# Exploring a minibinder for Mycobacterium tuberculosis MT1366

The target is the thioredoxin domain of MT1366, an uncharacterized protein from Mycobacterium tuberculosis.

Target sequence: NAAASTDADRALSTPSGVTEITEANFEDEVIVRSDEVPVVVLLWSPRSEVCVDLLDTLSGLAAAAKGKWSLASVNVDVAPRVAQIFGVQAVPTVVALAAGQPISSFQGLQPADQLSRWVDSLLS

Starting binder sequence: VFERVRARYEALEAEIRREGQERLAEQFSVLFNIMFNYFEENFRRAVEAGDEERIREVRRQPEETFDELEDIFERLLRRALAQ

Computed backbone of the complex, before any changes:
Amino acid sequence: NAAASTDADRALSTPSGVTEITEANFEDEVIVRSDEVPVVVLLWSPRSEVCVDLLDTLSGLAAAAKGKWSLASVNVDVAPRVAQIFGVQAVPTVVALAAGQPISSFQGLQPADQLSRWVDSLLS
Amino acid sequence: VFERVRARYEALEAEIRREGQERLAEQFSVLFNIMFNYFEENFRRAVEAGDEERIREVRRQPEETFDELEDIFERLLRRALAQ
């Protein structure tokens, strides 16, 4: 897949572990993938500055994780039915899945050090 | 509409279990209950607010969203059985 958002944002489309989720790839990239490593699902909107900041922070943590967990992004403006499957009332919402089941979640912006501790807890 | 969605869920969940795919059935059950509770909560809020337009939307949405969840787990079941 040579999907690029823009030339300037081309690095956005699949840095280590970051995958844009749609109805078409949800089963492979979230459900099946979560049997291999924890999948952190970020439900976000590009219309929200808070969501964009959280995506940036989590993307950095996912790159540092080197595949120990995977970041999956759901743009609720594009894939609202996926967001509804996760029961999301507001963005940003983050849900961690392991073995196809939600194991932890939170809503809203969190400090980067808390995010780091939270993702580290998924590996223990 | 909630009763129809629940009946469809129960039928597929039972089929997945009959095929020996208990783990897949558990995954389906967890996501279904999250989705179903979400729509029940939204419906209750819309009724409490007297928002007739939102009530009509929330009555329609569970079936559309369940269509996607159902398709996902039917495909996962077929893949599990083909292997």

Every structure and every effect on binding described here is computed, not measured.

1. What happens with valine in place of Leu76, which sits on the binder's third helix and rests against the target's Glu27 and Ile31? Predicted affinity falls sharply, so the starting design remains the template, the best design so far on which each swap is made. The variant has no reliable pose on the target. Valine is also hydrophobic, so leucine's particular length and shape probably matter here.

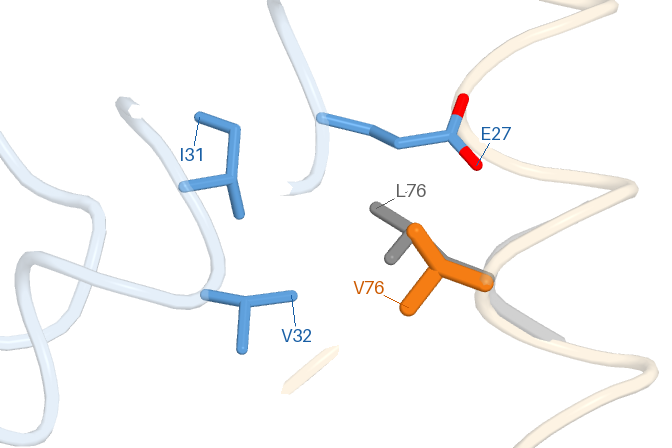
Valine (orange) in place of Leu76 (gray), laid onto the earlier pose, with the target's Glu27, Ile31 and Val32 in blue. Throughout, dashed lines are the polar contacts of just the one model drawn; some don't hold up in repeat predictions, and the text doesn't count them.

2. On the binder's second helix, Tyr38 lies against the target's Gln84, Gly87 and Gln89. How does valine fare in its place? It scores below the template and is set aside. The modelled complex becomes uncertain, perhaps because a small branched side chain cannot cover the target loop as a broad aromatic ring does.

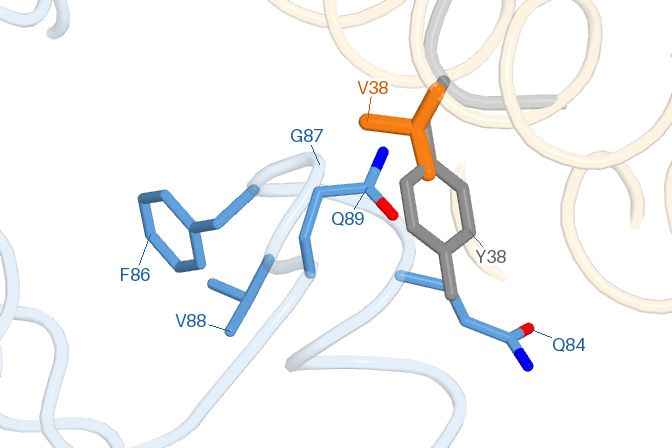
Valine in place of Tyr38, laid onto the earlier pose, near the target's Gln84, Gly87 and Gln89.

3. The binder's Val30, also on the second helix, touches the target's Gln101 and Pro102. What does threonine do in its place? This swap is expected to enhance affinity greatly, and the variant becomes the template. Thr30 keeps both contacts and adds a hydrogen bond to Gln101. Threonine has nearly the shape of valine, with a hydroxyl where valine has a methyl, so it likely gains a polar partner without disturbing the fit.

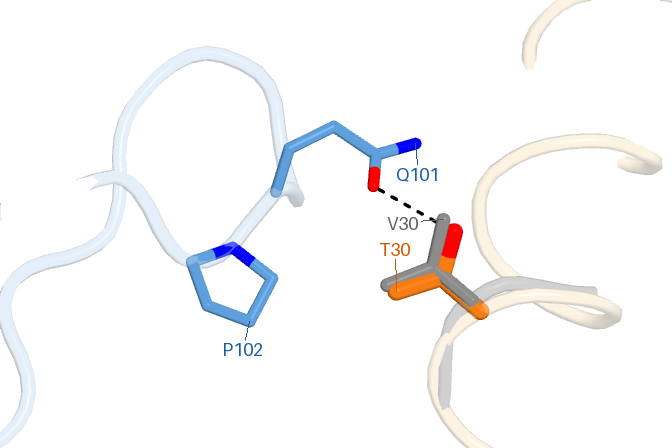
Threonine in place of Val30, beside the target's Gln101 and Pro102.

4. What about glutamate in place of Ser29, a neighbor on the binder with no lasting contact to the target? Predicted affinity is about the same, and the template keeps serine. Glu29 finds no steady partner either, which may be why its charge matters little. The binder's Thr30 and Leu31 lose their packing against the target's Gln101 and Phe26, respectively, at no evident cost.

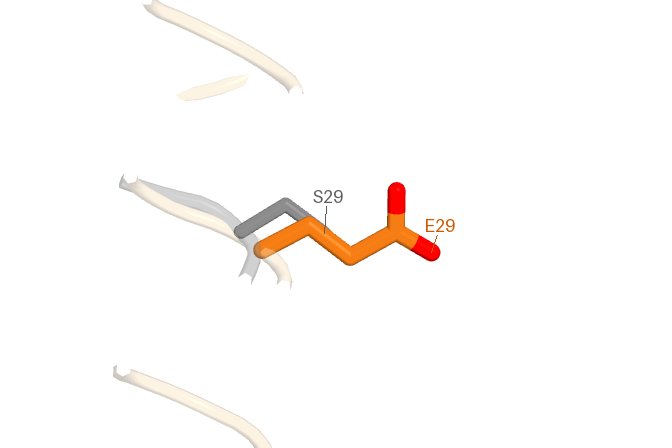
Glutamate in place of Ser29, with no target residue near enough to draw.

5. Thr65, on the binder's third helix, both touches and hydrogen bonds to the target's Gln84. How does asparagine compare? It scores far below the template and is dropped. Asn65 still touches Gln84 but bonds to its backbone, and the pose shifts. The binder's Gln27 leaves the target's Ala99 and Gly100 for Ser34, while Thr30 loses its bond to the target's Gln101. New packing elsewhere, including binder Leu31 against target Phe86, apparently cannot compensate. Threonine may help set the position of the whole binder.

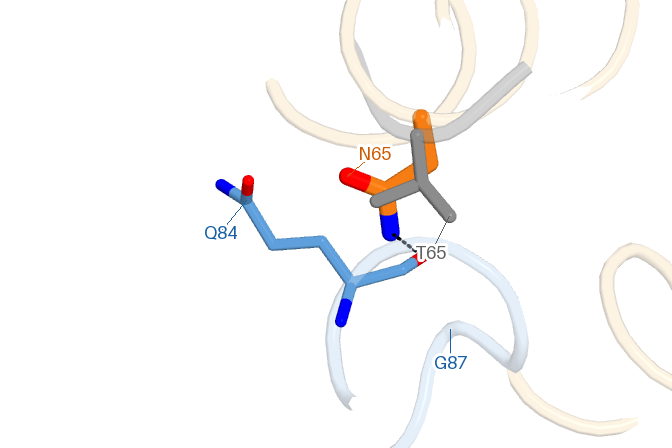
Asparagine in place of Thr65, with the old binder laid onto the new pose, near the target's Gln84 and Gly87.

6. One turn earlier, the binder's Gln61 only grazes the target's Gln84. What follows from glutamate in its place? Predicted affinity rises, and Glu61 joins Thr30 in the template. The new side chain has the same faint contact with Gln84, so the contacts do not explain the gain.

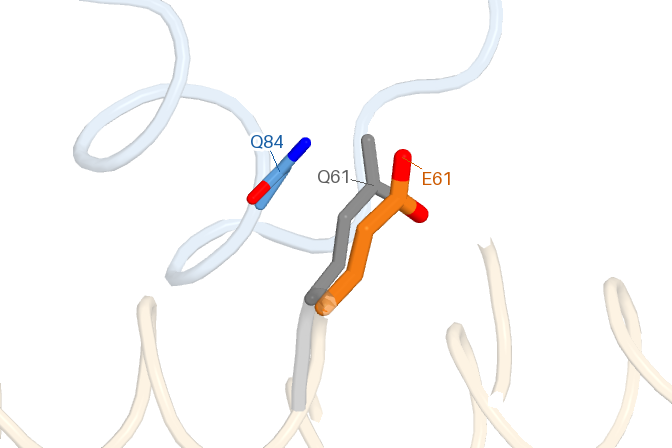
Glutamate in place of Gln61, near the target's Gln84.

7. Arg75, on the binder's third helix, forms a salt bridge with the target's Glu27. What is the effect of lysine in its place? The variant scores above the template and replaces it. Lys75 merely brushes Glu27, with no salt bridge. Elsewhere, the binder's Thr65 gains contact with the target's Arg81, and the binder's Glu68 comes close to the like charge of the target's Glu23. These mixed changes offer no clear cause, though they suggest that this salt bridge is dispensable.

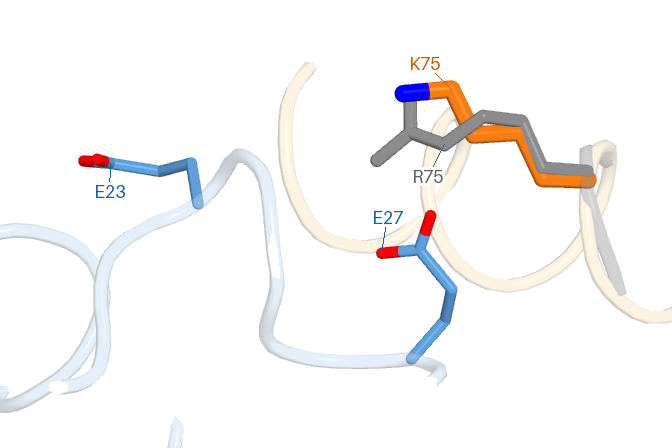
Lysine in place of Arg75, with the target's Glu23 and Glu27.

8. How does the binder fare with tyrosine in place of Met35, a second-helix residue that leans on the target's Ile85? The swap is expected to reduce affinity severely, and methionine stays. No dependable pose emerges. A rigid, bulky ring may be unable to settle where the slender, flexible methionine lies.

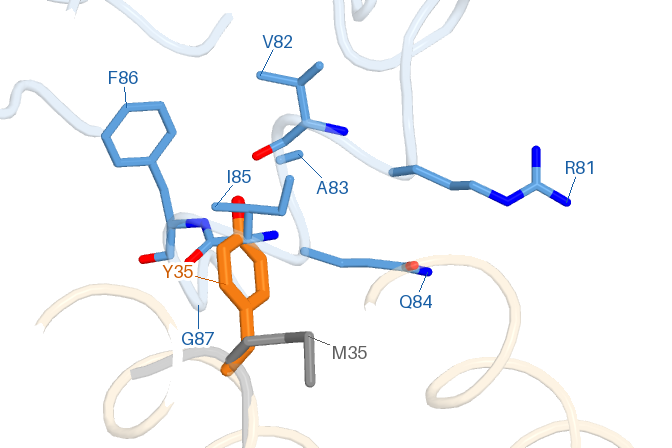
Tyrosine in place of Met35, laid onto the earlier pose, with the target's residues from Arg81 to Gly87.

9. Gln27, on the binder's second helix, hydrogen bonds to the backbone of the target's Ala99 and touches Gly100. What does phenylalanine bring in its place? Predicted affinity falls steeply, leaving the template unchanged. Phe27 touches the target's Ile31, Leu97, Gly100, Gln101 and Pro102, but cannot make the hydrogen bond. The binder's Thr65 and Ile72 also lose contact with the target's Arg81 and Glu27, respectively. Wider packing seems a poor trade for a well-placed polar anchor.

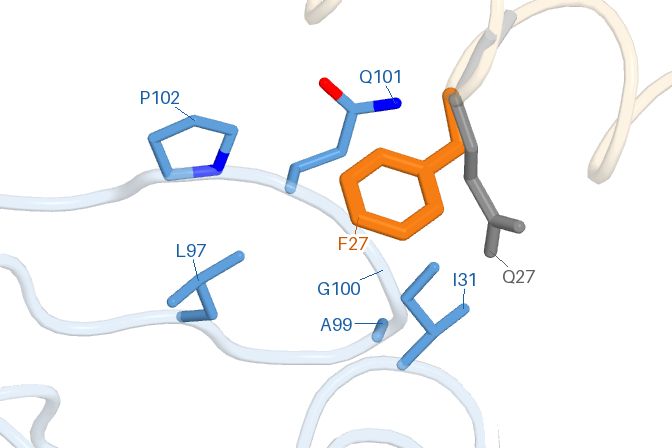
Phenylalanine in place of Gln27, among the target's Ile31, Leu97, Ala99, Gly100, Gln101 and Pro102.

10. On the binder's third helix, Ile72 sits against the target's Phe26 and Glu27. What if threonine takes its place? The result scores far below the template and is discarded. Its placement on the target is unresolved. Threonine is smaller and more polar than isoleucine, which probably makes it a poorer partner for the ring of Phe26.

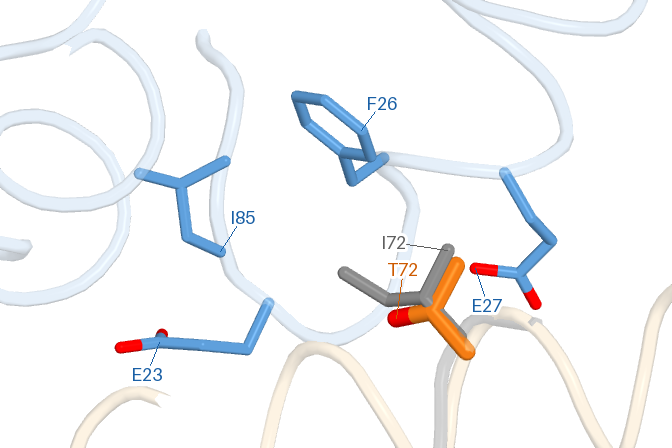
Threonine in place of Ile72, laid onto the earlier pose, near the target's Glu23, Phe26, Glu27 and Ile85.

11. The binder's Glu68, one turn away, touches the target's Arg81 and Glu23, with its negative charge close to that of Glu23. How does tryptophan do in its place? It is expected to reduce affinity, so glutamate remains. Trp68 hydrogen bonds to the backbone of Glu23 and spreads over the target's Glu23, Phe26, Arg81, Val82 and Ile85. However, the binder's Leu31, Tyr38 and Thr65 lose packing against the target's Phe26, Val88 and Gln84, respectively. The large ring may win its contacts at the expense of the surrounding fit.

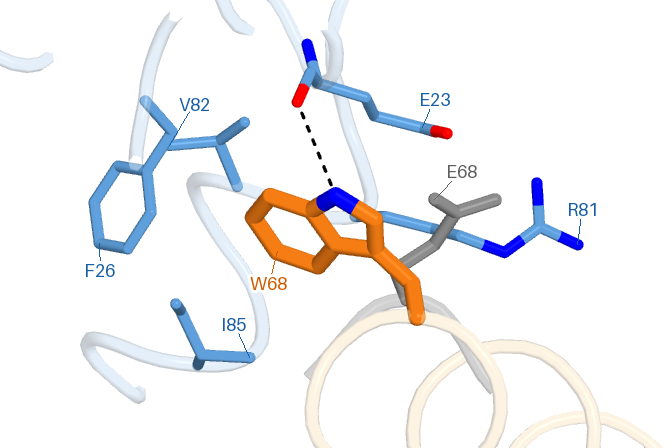
Tryptophan in place of Glu68, with the target's Glu23, Phe26, Arg81, Val82 and Ile85.

12. What comes of lysine in place of Leu31, which reaches from the binder's second helix to the target's Phe26 and Pro102? Predicted affinity falls a long way, and the template keeps leucine. The variant yields no trustworthy complex. Both target residues are nonpolar, so the likely problem is the cost of taking a charge out of water without giving it a partner.

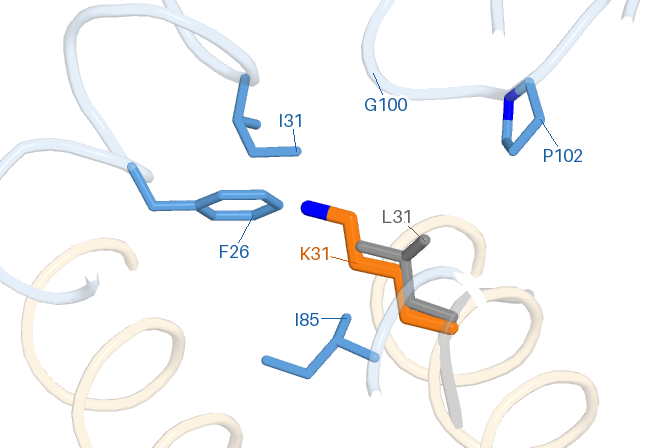
Lysine in place of Leu31, laid onto the earlier pose, near the target's Phe26, Ile31, Ile85 and Pro102.

13. Near the end of the binder's third helix, Arg79 forms a salt bridge with the target's Asp28 and touches Val32. Where does lysine in its place leave the design? It scores about level with the template, which keeps arginine. Lys79 preserves the salt bridge but loses the Val32 contact, suggesting that the positive charge is the more important feature.

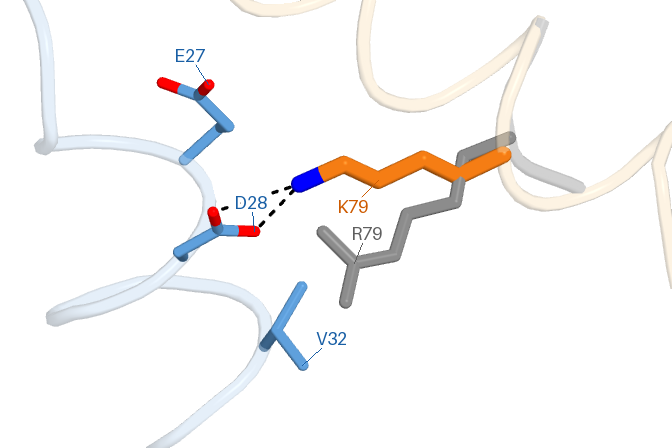
Lysine in place of Arg79, beside the target's Glu27, Asp28 and Val32.

14. In the present template, the binder's Tyr38 covers the target's Val88 as well as Gln84, Gly87 and Gln89. How does valine in its place fare on this background? It scores far below the template and is again rejected. As in step 2, the pose is uncertain, which supports the idea that this loop needs more coverage than valine offers.

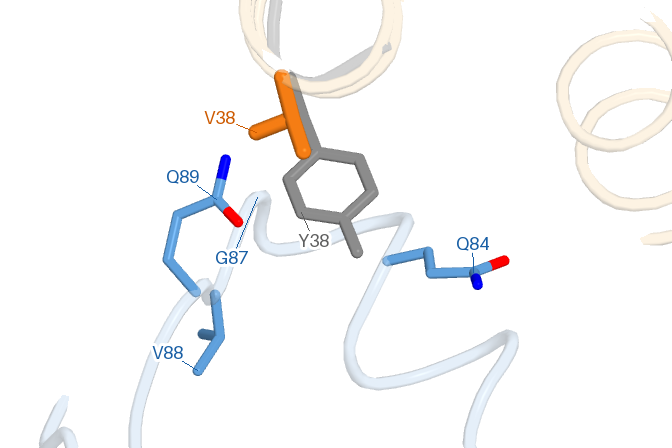
Valine in place of Tyr38, laid onto the earlier pose, with the target's Gln84, Gly87, Val88 and Gln89.

15. The binder's Leu76 still rests against the target's Glu27 and Ile31. What happens with phenylalanine in its place? This swap is expected to reduce affinity greatly and is not kept. No convincing arrangement of the two proteins appears. Together with step 1, the result points to a site that suits leucine's shape, with valine perhaps too short and phenylalanine too bulky.

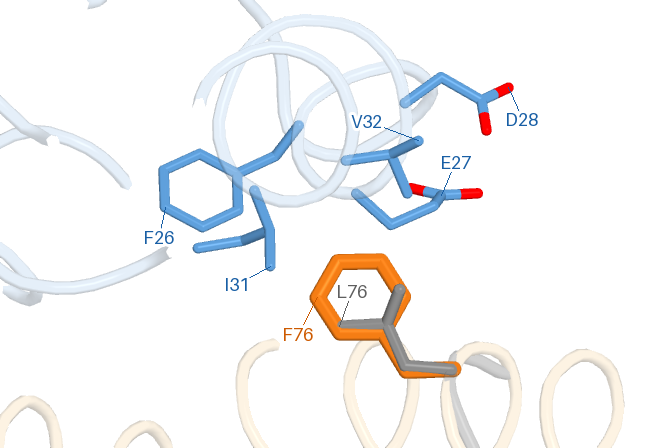
Phenylalanine in place of Leu76, laid onto the earlier pose, near the target's Phe26, Glu27, Ile31 and Val32.

16. What about methionine in place of Leu69, which meets the target's Ile85 from the binder's third helix? Predicted affinity hardly moves, and leucine stays. Met69 also touches Ile85, although the binder's Thr65 loses contact with the target's Arg81. A flexible hydrophobic side chain of similar size seems able to do the same job.

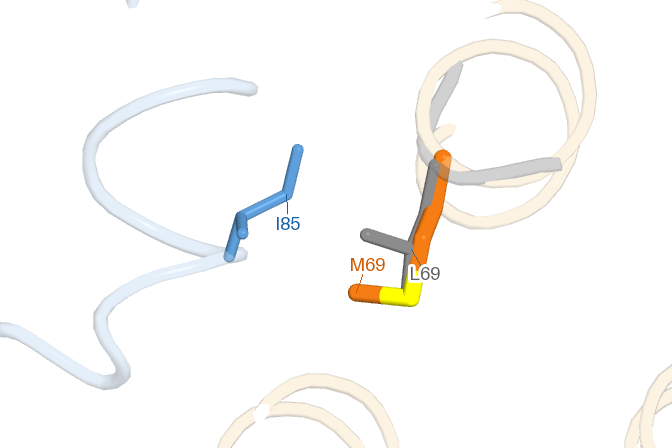
Methionine in place of Leu69, beside the target's Ile85.

17. The binder's Thr65 now touches the target's Arg81 and Gln84 and retains its hydrogen bond to Gln84. How does isoleucine perform in its place? Predicted affinity falls heavily, so the template stands. The variant cannot be placed with confidence. Isoleucine shares threonine's branching but is larger and has no hydroxyl. Since polar asparagine also loses in step 5, the site probably depends on both compact shape and a precisely positioned hydrogen bond.

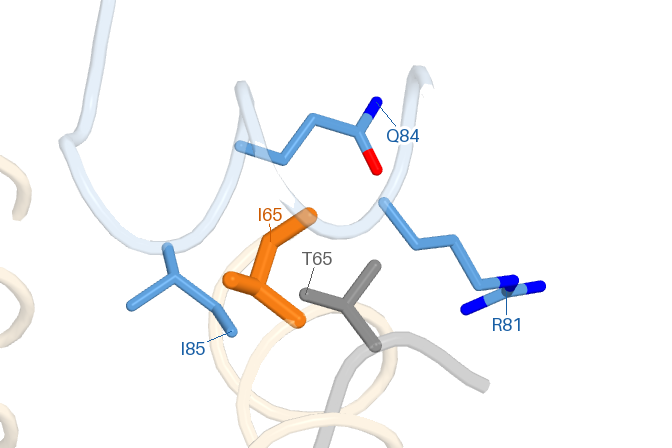
Isoleucine in place of Thr65, with the target's Arg81, Gln84 and Ile85.

18. What does tyrosine do in place of the binder's Arg79, the residue that pairs with the target's Asp28 and touches Val32? The variant scores far below the template and is left behind. Its pose is too doubtful to give contacts. With lysine tolerated in step 13, the likeliest reason is that neutral tyrosine cannot form the salt bridge, though the ring's bulk may contribute.

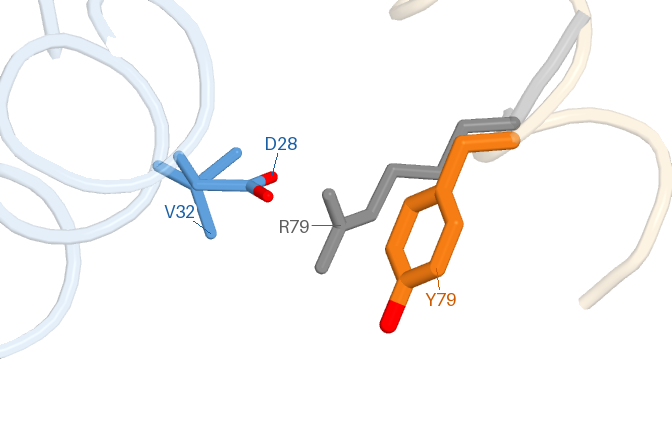
Tyrosine in place of Arg79, near the target's Asp28 and Val32.

19. How does isoleucine fare in place of the binder's Met35, which lies against the target's Ile85? It is expected to reduce affinity by a wide margin, and methionine is retained. The prediction gives no reliable complex. Isoleucine branches close to the backbone, while the tyrosine of step 8 carries a stiff ring, so both may lack the flexible reach that suits this spot.

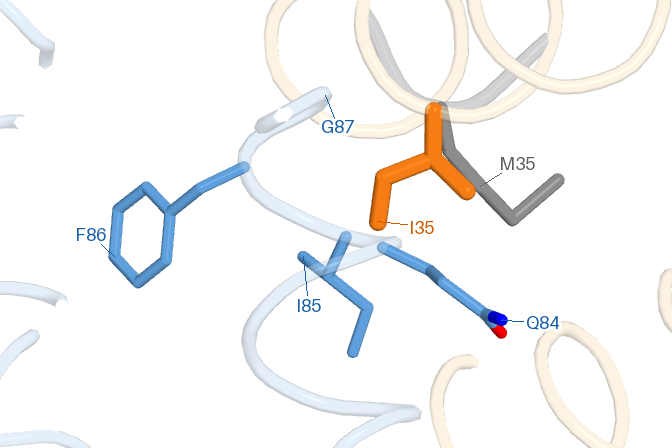
Isoleucine in place of Met35, laid onto the earlier pose, with the target's Gln84, Ile85, Phe86 and Gly87.

The best design overall is the template from step 7, with threonine in place of Val30, glutamate in place of Gln61 and lysine in place of Arg75. It scores far above the starting design, and its interface is predicted with confidence.

Final binder sequence: VFERVRARYEALEAEIRREGQERLAEQFSTLFNIMFNYFEENFRRAVEAGDEERIREVRREPEETFDELEDIFEKLLRRALAQ

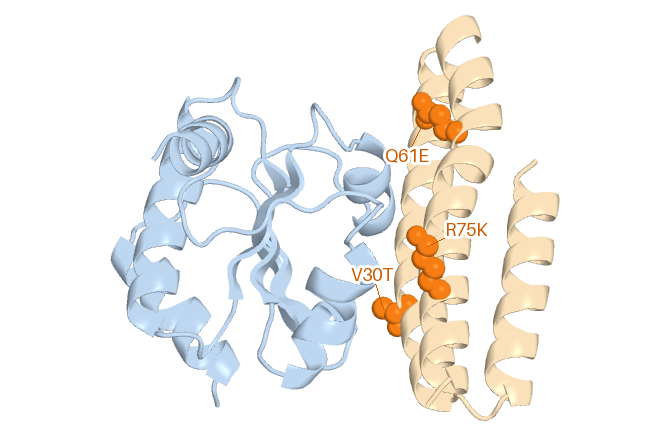
The whole final complex, with the target in pale blue, the binder in pale orange, and the binder's Thr30, Glu61 and Lys75 as orange spheres.

For this target, the predictions favor a closely fitted hydrophobic core presented by the binder's second and third helices. The binder's Leu31 and Ile72 meet the target's Phe26, Met35 and Leu69 meet its Ile85, and Leu76 meets its Ile31. The results point to nonpolar side chains at binder positions 31 and 72, a flexible, unbranched one at 35, and leucine's shape at 76, while 69 accepts leucine or methionine. At binder position 38, tyrosine's broad ring is preferred across the target's loop from Gly87 to Gln89.

Around this core, the predictions favor specific polar partners. The binder's Gln27 bonds to the backbone of the target's Ala99, Thr30 to its Gln101, and Thr65 to its Gln84. A positive residue at binder position 79, arginine or lysine, pairs with the target's Asp28. Glu61 and Lys75 are also favored on the binder, for reasons the contacts leave open. Salt bridges from the binder's Arg23 and Glu64 to the target's Asp35 and Arg81 are present, but no step tests them.

The predictions argue against putting charged or polar residues into the core, markedly shrinking or enlarging its side chains, and giving up the hydrogen-bond anchors or the charge that faces the target's Asp28. They also caution against adding large rings simply to touch more surface: at binder positions 27 and 68, the ring reaches more of the target, yet predicted affinity falls.